# Protein-tyrosine phosphatase family protein from *Limnohabitans* sp. Rim8: replacements on a two-helix minibinder, trial by trial

Our target is a protein-tyrosine phosphatase family protein from *Limnohabitans* sp. Rim8.

Target sequence: MNSKNLSSLDMDFVPTPWHGQIAMSSCPGRGDAAAAPEDILVADVEHLKRQGIRTVVSLLETAELERLGAKTLSHHLGLHGITWHQLPVVDFGVPSLAVTAQWCRLIPELTQTLQTGPILVHCAHGKGRSGTLVATLFKAWGWTSDEAVKHVRRHRPGAIETLKQESYVYAFELPL

Starting binder: MKREELLERAREFLEYLEEQAPKLRAAYREASASGDPARDEILFQRLILVSFAIGFMRNLIRRLEQ

In silico complex, binder last:
Amino acid sequence: MNSKNLSSLDMDFVPTPWHGQIAMSSCPGRGDAAAAPEDILVADVEHLKRQGIRTVVSLLETAELERLGAKTLSHHLGLHGITWHQLPVVDFGVPSLAVTAQWCRLIPELTQTLQTGPILVHCAHGKGRSGTLVATLFKAWGWTSDEAVKHVRRHRPGAIETLKQESYVYAFELPL
Amino acid sequence: MKREELLERAREFLEYLEEQAPKLRAAYREASASGDPARDEILFQRLILVSFAIGFMRNLIRRLEQ
Repeated sequence: MNSKNLSSLDMDFVPTPWHGQIAMSSCPGRGDAAAAPEDILVADVEHLKRQGIRTVVSLLETAELERLGAKTLSHHLGLHGITWHQLPVVDFGVPSLAVTAQWCRLIPELTQTLQTGPILVHCAHGKGRSGTLVATLFKAWGWTSDEAVKHVRRHRPGAIETLKQESYVYAFELPL
Repeated sequence: MKREELLERAREFLEYLEEQAPKLRAAYREASASGDPARDEILFQRLILVSFAIGFMRNLIRRLEQ
């Protein structure tokens, strides 16, 4: 195994029915130290590239991305040919109606990407908001709510943090 | 409201929603074909609301039956 990992990402992989897995992680570039935040972000994005990540879905509001050290995330992802989508969800919350519509339209693209490689879904810690939306992907693929929640939590302990988030997963139905 | 009465009303509402959803899907498909992006988005969001209402009622019924 590599003797050194310079990335700060707290990352787990959730198996899917396809070749690609869904990575869940803390926000790239997130650092507590006084070190150069841009260097942390660059290292984290390079790690995502090495893991073969094809698409990154950020569930953070823009101000939250900036506060967490990820202001230039889309720029660095672009340098590595990694597709980026931003679906802002308030911390400890669920997608608004408009963000849910955006998510539903994105699901087919993400499913197609998973045929060839992994995707990343992250928020701040990669548990509450990320677990919620990842569980809805499994529901879109025909899993029951119980199966989806259990599967995500097995591979990302602590995923799906609030009753409101659980309720969103259980109520989720593809509109078409 | 008693548990059985709540179940009966929840089942009636779910049946209504399930009857309306395909009508709304058809309306959405017609509007989408006509090429009005604002109307397309409005109808899509209405579809999402109905879909979540269906999912919510199904989950509520499941829990009340336990």

Every structure and every binding outcome here is computed by a model; none of it is an experimental finding.

## Trial 1: Tyr28→Trp + Glu41→Val + Phe52→Tyr

Carrying Tyr28→Trp + Glu41→Val + Phe52→Tyr, the binder is predicted to bind far worse than the running best, which here is the starting design. In that design, Tyr28 on helix 1 lies against the target's Leu176. On helix 2, Glu41 forms a salt bridge with the target's Arg105, and Phe52 sits among Thr100, Tyr168, Ala171 and Phe172. The model finds no clear placement for the new side chains. Valine has no charge to offer Arg105, which may contribute, but the three changes can't be separated. The starting design stays.

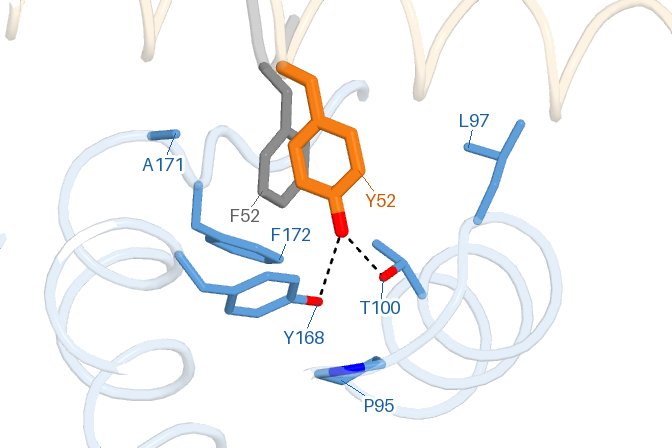
Close-up of Phe52→Tyr, with the old side chain in gray, the new one in orange and target residues, including Thr100, Tyr168, Ala171 and Phe172, in blue. In every panel, a dashed line is a polar contact in that particular model; only those that persist from model to model count as bonds in the text.

## Trial 2: Asp40→Glu + Gln45→Arg + Asn59→His

In the Asp40→Glu + Gln45→Arg + Asn59→His variant, the interaction with the target is predicted to be strengthened. All three sit on helix 2. Asp40 had a salt bridge with the target's Arg105, and Glu40 shows no steady contact. Arg45 still touches Leu97 and adds Ala98, while His59 keeps Asn59's place against Tyr170. Elsewhere, the binder's Leu47 lets go of Leu176. One possible reason for the gain is that histidine's aromatic ring suits Tyr170 better than asparagine does, but the contacts don't settle it. All three replacements are carried forward.

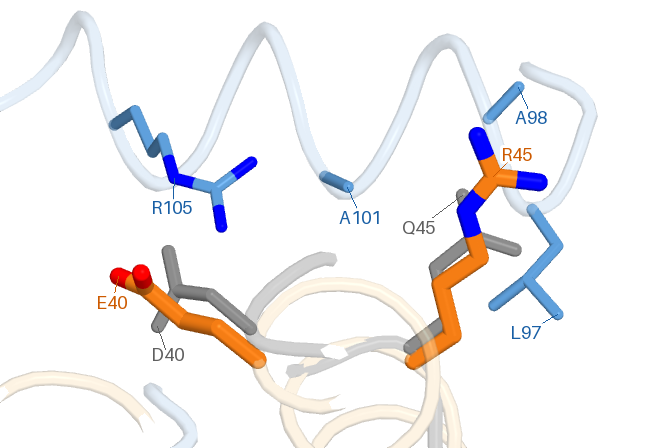
Close-up of Gln45→Arg and Asp40→Glu, with the target's Leu97, Ala98, Ala101 and Arg105.

## Trial 3: Ala21→Lys + Arg45→Leu + Ile48→Val + Phe52→Met

With Ala21→Lys + Arg45→Leu + Ile48→Val + Phe52→Met, this binder is predicted to grip the target better. On helix 1, Ala21 touched nothing steadily; Lys21 reaches the target's loop, with a hydrogen bond to the backbone of Leu174 and contact with Pro175. On helix 2, Leu45 only grazes Leu97, Ala98 and Ala101. Val48 keeps all of Ile48's partners (Leu97, Thr100, Ala101 and Pro175), and Met52 keeps all of Phe52's. The binder's Arg62 also gains a salt bridge with Asp146, while Phe44 loses Cys104. The new polar contacts plausibly help, though no single change can take the credit. All four are carried forward.

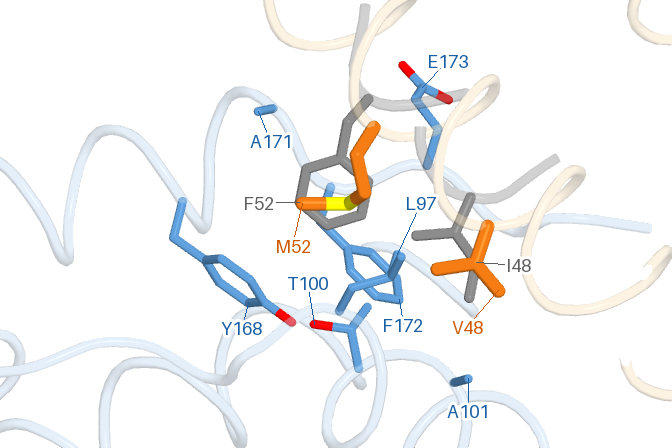
Close-up of Phe52→Met and Ile48→Val, with target residues including Leu97, Thr100, Ala101, Tyr168 and Phe172.

## Trial 4: Arg25→Met + Ser51→Gln + Met52→Leu + Arg58→His

Arg25→Met + Ser51→Gln + Met52→Leu + Arg58→His on the binder: predicted binding is flat vs. the running best. Met25, on helix 1, still rests on the target's Leu176. On helix 2, Gln51 keeps Glu173 and adds Pro175, Leu52 holds only Thr100 of Met52's four partners, and His58 gives up Arg58's salt bridge with Glu173. Lys21 also loses its loop contacts. Against that, Phe44 touches Cys104, and both Phe56 and His59 reach Ser167. Gains and losses may simply offset each other. The running best stays.

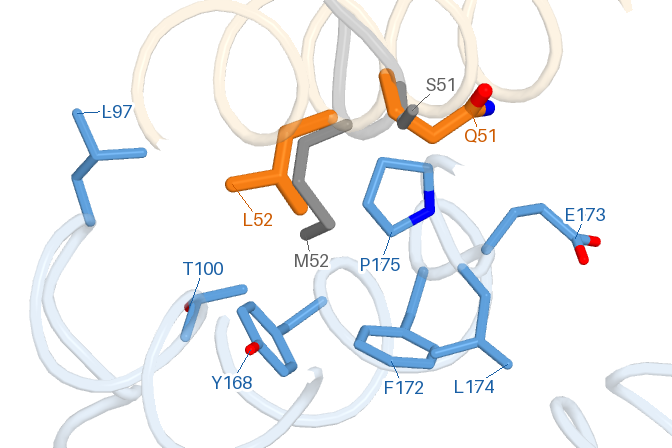
Close-up of Met52→Leu and Ser51→Gln, with target residues including Thr100, Tyr168, Phe172, Glu173 and Pro175.

## Trial 5: Arg9→Ala + Ile42→Ala + Arg58→Lys

Arg9→Ala + Ile42→Ala + Arg58→Lys likely makes the binder, relative to the running best, neither tighter nor looser. Position 9 on helix 1 and position 42 on helix 2 have no steady contact with the target, before or after. Lys58, on helix 2, keeps the salt bridge with the target's Glu173. That fits simple charge chemistry: lysine and arginine are both positive, and Glu173 is negative. The running best stays.

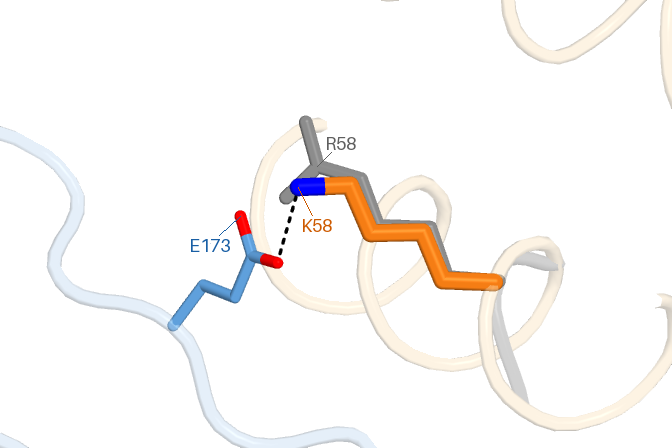
Close-up of Arg58→Lys, with the target's Glu173.

## Trial 6: Leu47→Phe + Leu49→Met + Ser51→Asp + Arg62→Leu

Carrying Leu47→Phe + Leu49→Met + Ser51→Asp + Arg62→Leu, the binder is predicted to bind far worse than the running best. All four sit on helix 2. Before the change, Leu47 brushes the target's Pro175 and Leu176, Leu49 lies on Leu97, Ser51 sits against Glu173, and Arg62 pairs with Asp146. Afterwards the model gives no placement we can trust. Charge offers a plausible reason: Asp51 would put a negative group near negative Glu173, and Leu62 can't pair with Asp146. The running best stays.

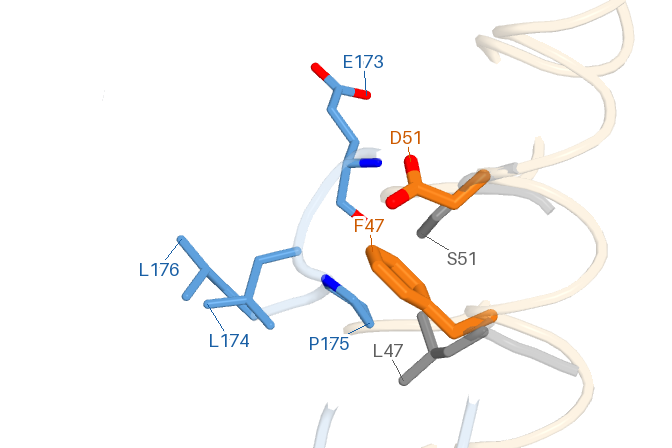
Close-up of Ser51→Asp and Leu47→Phe, with the target's Glu173, Leu174, Pro175 and Leu176.

## Trial 7: Tyr28→Met + Ser51→Met + Met52→Tyr + His59→Phe

In the Tyr28→Met + Ser51→Met + Met52→Tyr + His59→Phe variant, the interaction with the target is predicted to be greatly weakened. The running best has Tyr28 against the target's Leu176, Ser51 against Glu173, Met52 among Thr100, Tyr168, Ala171 and Phe172, and His59 on Tyr170. None of the replacements gets a reliable placement. Tyrosine at 52 appears in a large predicted loss for the second time, and its polar hydroxyl may suit that largely nonpolar spot poorly. It had company both times, so this stays a suspicion. The running best stays.

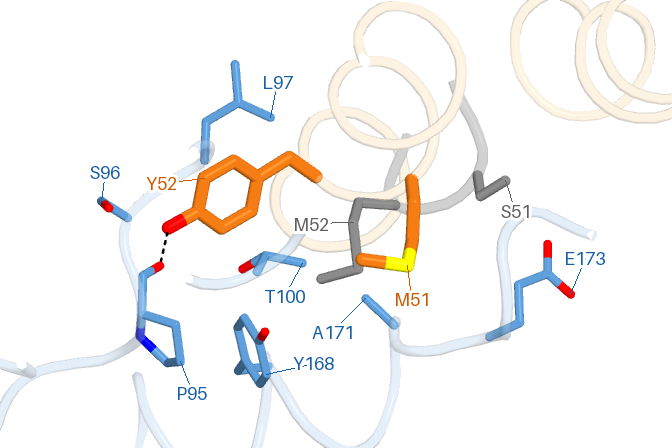
Close-up of Met52→Tyr and Ser51→Met, with target residues including Leu97, Thr100, Tyr168, Ala171 and Glu173.

## Trial 8: Lys21→Met + Leu45→Gly + Met52→Asn + Phe56→Leu

With Lys21→Met + Leu45→Gly + Met52→Asn + Phe56→Leu, this binder is predicted to grip the target far worse. Met21 still meets the target's Pro175 but loses the hydrogen bond to Leu174's backbone. Gly45 grazes only Leu97. Asn52 keeps just a light touch on Ala171 and Phe172, while Leu56 sits more firmly on Ala171 than Phe56 did. Ser51 trades its packing on Glu173 for a hydrogen bond to that residue's backbone and contact with Pro175. The likeliest reason is lost nonpolar surface, since asparagine is polar and glycine has no side chain. The running best stays.

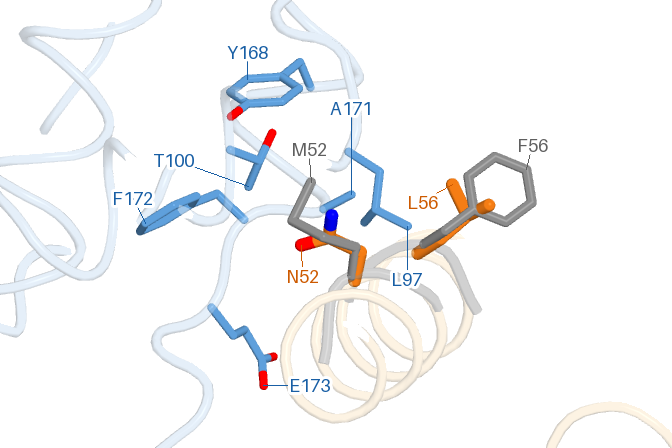
Close-up of Met52→Asn and Phe56→Leu, with target residues including Thr100, Tyr168, Ala171 and Phe172.

## Trial 9: Tyr28→Glu + Val48→Met + Gly55→Phe

Tyr28→Glu + Val48→Met + Gly55→Phe on the binder: predicted binding is far down vs. the running best. Tyr28 rests on the target's Leu176, and Val48 on Leu97, Thr100, Ala101 and Pro175. Gly55, also on helix 2, lightly meets Tyr170, Ala171 and Glu173. The model offers no dependable placement for the new side chains. Size and charge are both suspects: phenylalanine is far bulkier than glycine, and a charged glutamate is a poor match for leucine. The running best stays.

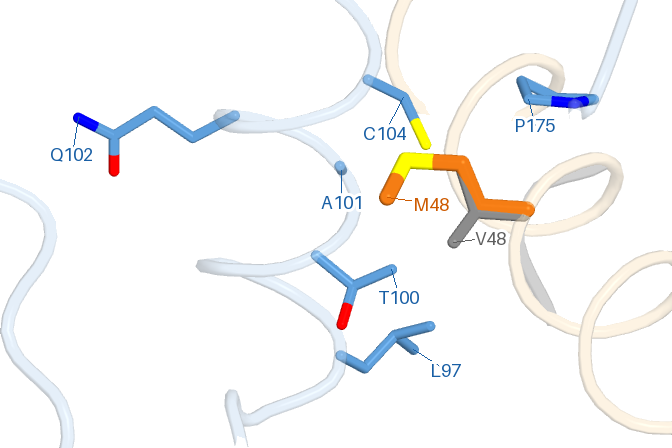
Close-up of Val48→Met, laid onto the earlier design's pose, with target residues including Leu97, Thr100, Ala101 and Pro175.

## Trial 10: Tyr28→Leu + Phe44→His + Val48→Ile

Tyr28→Leu + Phe44→His + Val48→Ile likely makes the binder, relative to the running best, a much looser binder. Leu28 loses the target's Leu176. His44 keeps Ala101 and Arg105, adding a hydrogen bond to Arg105, but gives up Pro175. Ile48 keeps every one of Val48's contacts. Around them, Arg25 bonds to Pro175's backbone and Leu45 and Leu47 pick up contacts, while Leu49 loses Leu97 and Met52 loses Thr100. Less aromatic surface at 28 and 44 may be the cost, but so large a predicted drop isn't fully explained by these contacts. The running best stays.

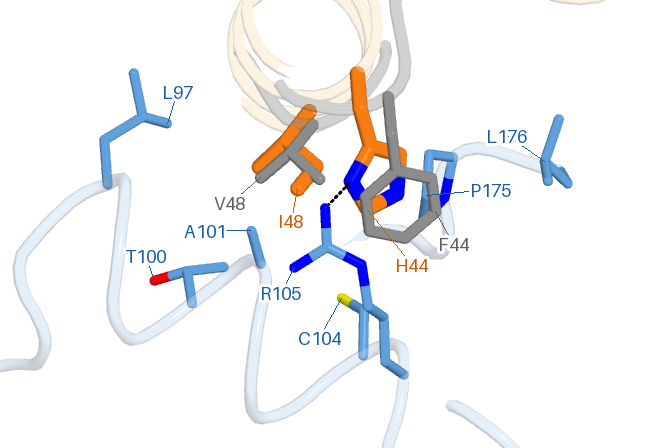
Close-up of Val48→Ile and Phe44→His, with target residues including Leu97, Ala101, Arg105 and Pro175.

## Trial 11: Tyr28→Val + Leu47→Arg + Phe56→Leu + His59→Pro

Carrying Tyr28→Val + Leu47→Arg + Phe56→Leu + His59→Pro, the binder is predicted to bind far worse than the running best. Val28 loses the target's Leu176, and Pro59 loses Tyr170. Arg47 gains a hydrogen bond to Leu176's backbone, and Leu56 settles on Ala171. Lys21, though, drops its contacts with Leu174 and Pro175. Proline commonly disrupts a helix, and position 59 lies in helix 2, so that is a reasonable suspect among four. The running best stays.

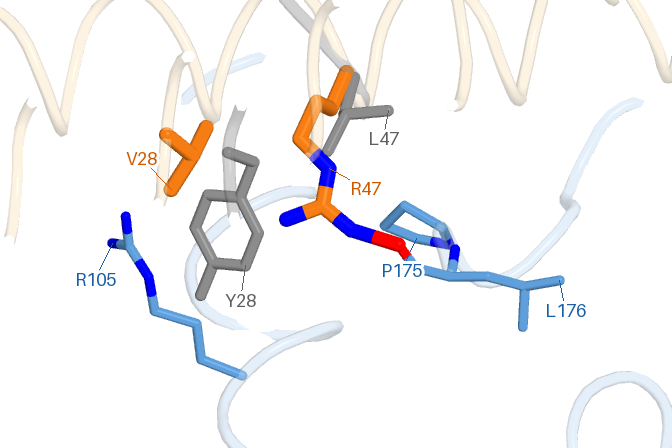
Close-up of Leu47→Arg and Tyr28→Val, with the target's Arg105, Pro175 and Leu176.

## Trial 12: Arg25→Leu + Glu41→Arg + Leu49→Val + Gly55→Ser

In the Arg25→Leu + Glu41→Arg + Leu49→Val + Gly55→Ser variant, the interaction with the target is predicted to be weakened. Leu25 only skims the target's Leu176, and Val49 still meets Leu97. Ser55 gains hydrogen bonds to the backbone of Tyr170 and Ala171. Glu40 pairs with Arg105, yet Met52 loses Thr100. One likely problem is Arg41, which sets a positive charge beside positive Arg105. The running best stays.

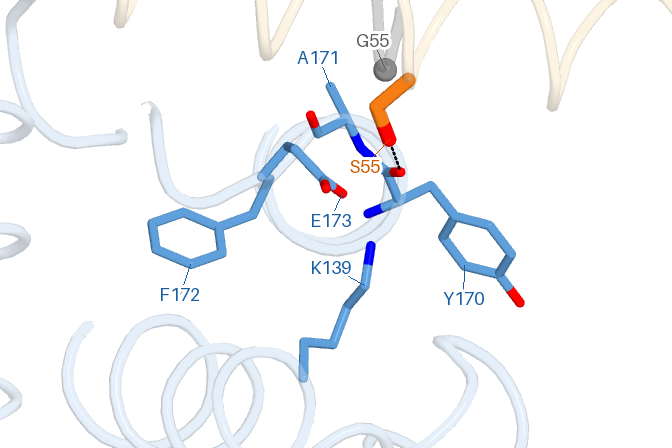
Close-up of Gly55→Ser, with target residues including Tyr170, Ala171 and Glu173.

## Trial 13: Glu40→Asp + Phe44→Ser + His59→Leu

With Glu40→Asp + Phe44→Ser + His59→Leu, this binder is predicted to grip the target far worse. Asp40 has no steady contact. Ser44 makes a hydrogen bond to the target's Arg105 but gives up Ala101 and Pro175. Leu59 keeps Tyr170 and adds Ser167. Serine is small and polar where phenylalanine was large and nonpolar, which probably matters here. The running best stays.

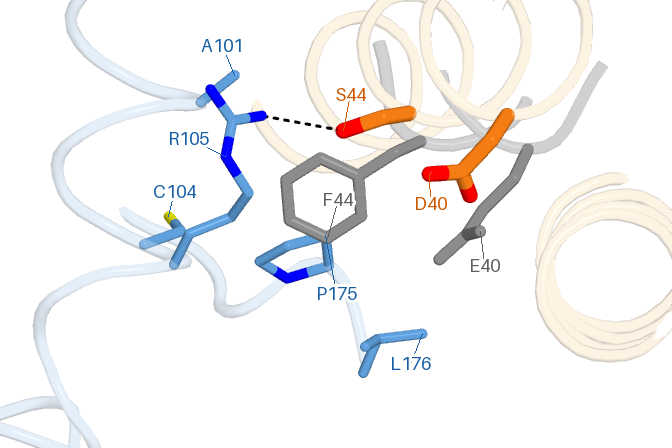
Close-up of Phe44→Ser and Glu40→Asp, with target residues including Ala101, Arg105 and Pro175.

## Trial 14: Tyr28→His + Leu45→Val + Leu47→Ser + Gly55→Pro

Tyr28→His + Leu45→Val + Leu47→Ser + Gly55→Pro on the binder: predicted binding is far down vs. the running best. His28 still rests on the target's Leu176, Val45 meets Leu97, Ser47 touches Pro175 and Leu176 lightly, and Pro55 sits on Ala171. The direct contacts therefore mostly survive, although Lys21 and Ser51 lose theirs. Proline within helix 2 may be the trouble, but the contacts alone don't show it. The running best stays.

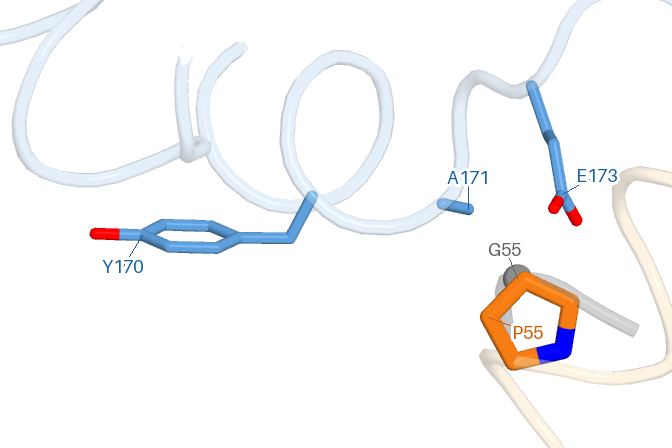
Close-up of Gly55→Pro, with the target's Tyr170, Ala171 and Glu173.

## Trial 15: Pro22→Ala + Glu40→Asp + Ile42→Ala

Pro22→Ala + Glu40→Asp + Ile42→Ala likely makes the binder, relative to the running best, neither tighter nor looser. Positions 22 and 42 have no steady contact with the target either way. Asp40 forms a salt bridge with Arg105, Tyr28 gains a hydrogen bond to Arg105, and Met52 loses Thr100. Aspartate and glutamate carry the same charge, which fits the flat prediction. The running best stays.

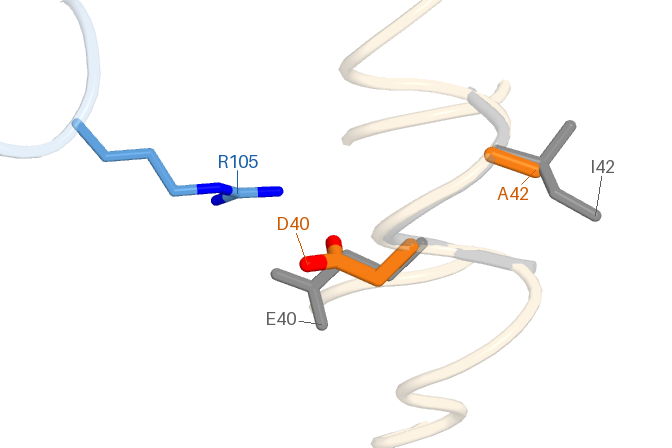
Close-up of Glu40→Asp and Ile42→Ala, with the target's Arg105.

## The overall best design

The overall best is the design from trial 3, predicted to bind far better than the start. It carries Ala21→Lys, Asp40→Glu, Gln45→Leu, Ile48→Val, Phe52→Met and Asn59→His.

Final binder: MKREELLERAREFLEYLEEQKPKLRAAYREASASGDPAREEILFLRLVLVSMAIGFMRHLIRRLEQ

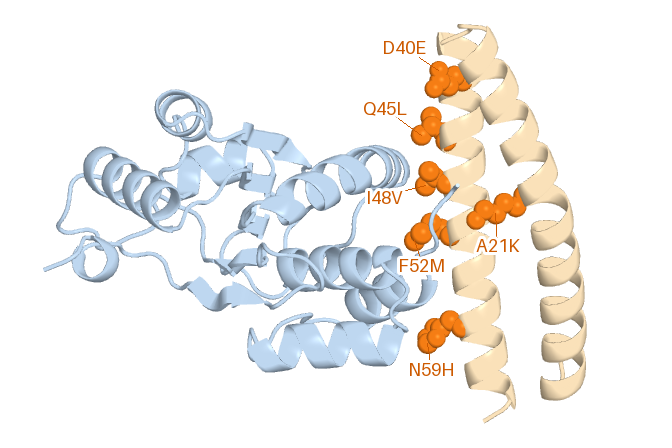
The whole final complex, with the target in pale blue, the binder in pale orange and the side chains that differ from the start as orange spheres.

## What this target wants from a binder

The predictions favor a nonpolar strip along helix 2. Phe44, Val48, Leu49 and Met52 cover the target's Leu97, Thr100, Ala101, Pro175 and the Tyr168 to Phe172 stretch. Position 52 accepts methionine, and leucine in a flat trial; tyrosine and asparagine appear only in large predicted losses. At 44, both polar stand-ins, histidine and serine, come with large losses.

On helix 1, keep Tyr28 against Leu176. All six alternatives tried there sit in far weaker variants, always alongside other changes, so the pattern is suggestive rather than proven.

Around the strip, match charges. A positive residue at 58 suits Glu173, with arginine and lysine looking interchangeable, although histidine is tolerated in one mixed variant. Arg62 faces Asp146. An acidic residue at 40 suits Arg105, and glutamate at 41 looks safer than valine or arginine. Lys21 can reach the Leu174 and Pro175 loop, but one flat trial loses those contacts, so they may not be essential.

Finally, what to avoid: proline at 55 or 59, bulk at 55, and aspartate at 51 near Glu173. Each was tested only in company, so these are cautions, not rules. Positions 9, 22 and 42 touch nothing steadily and accept alanine, so they leave room for other needs.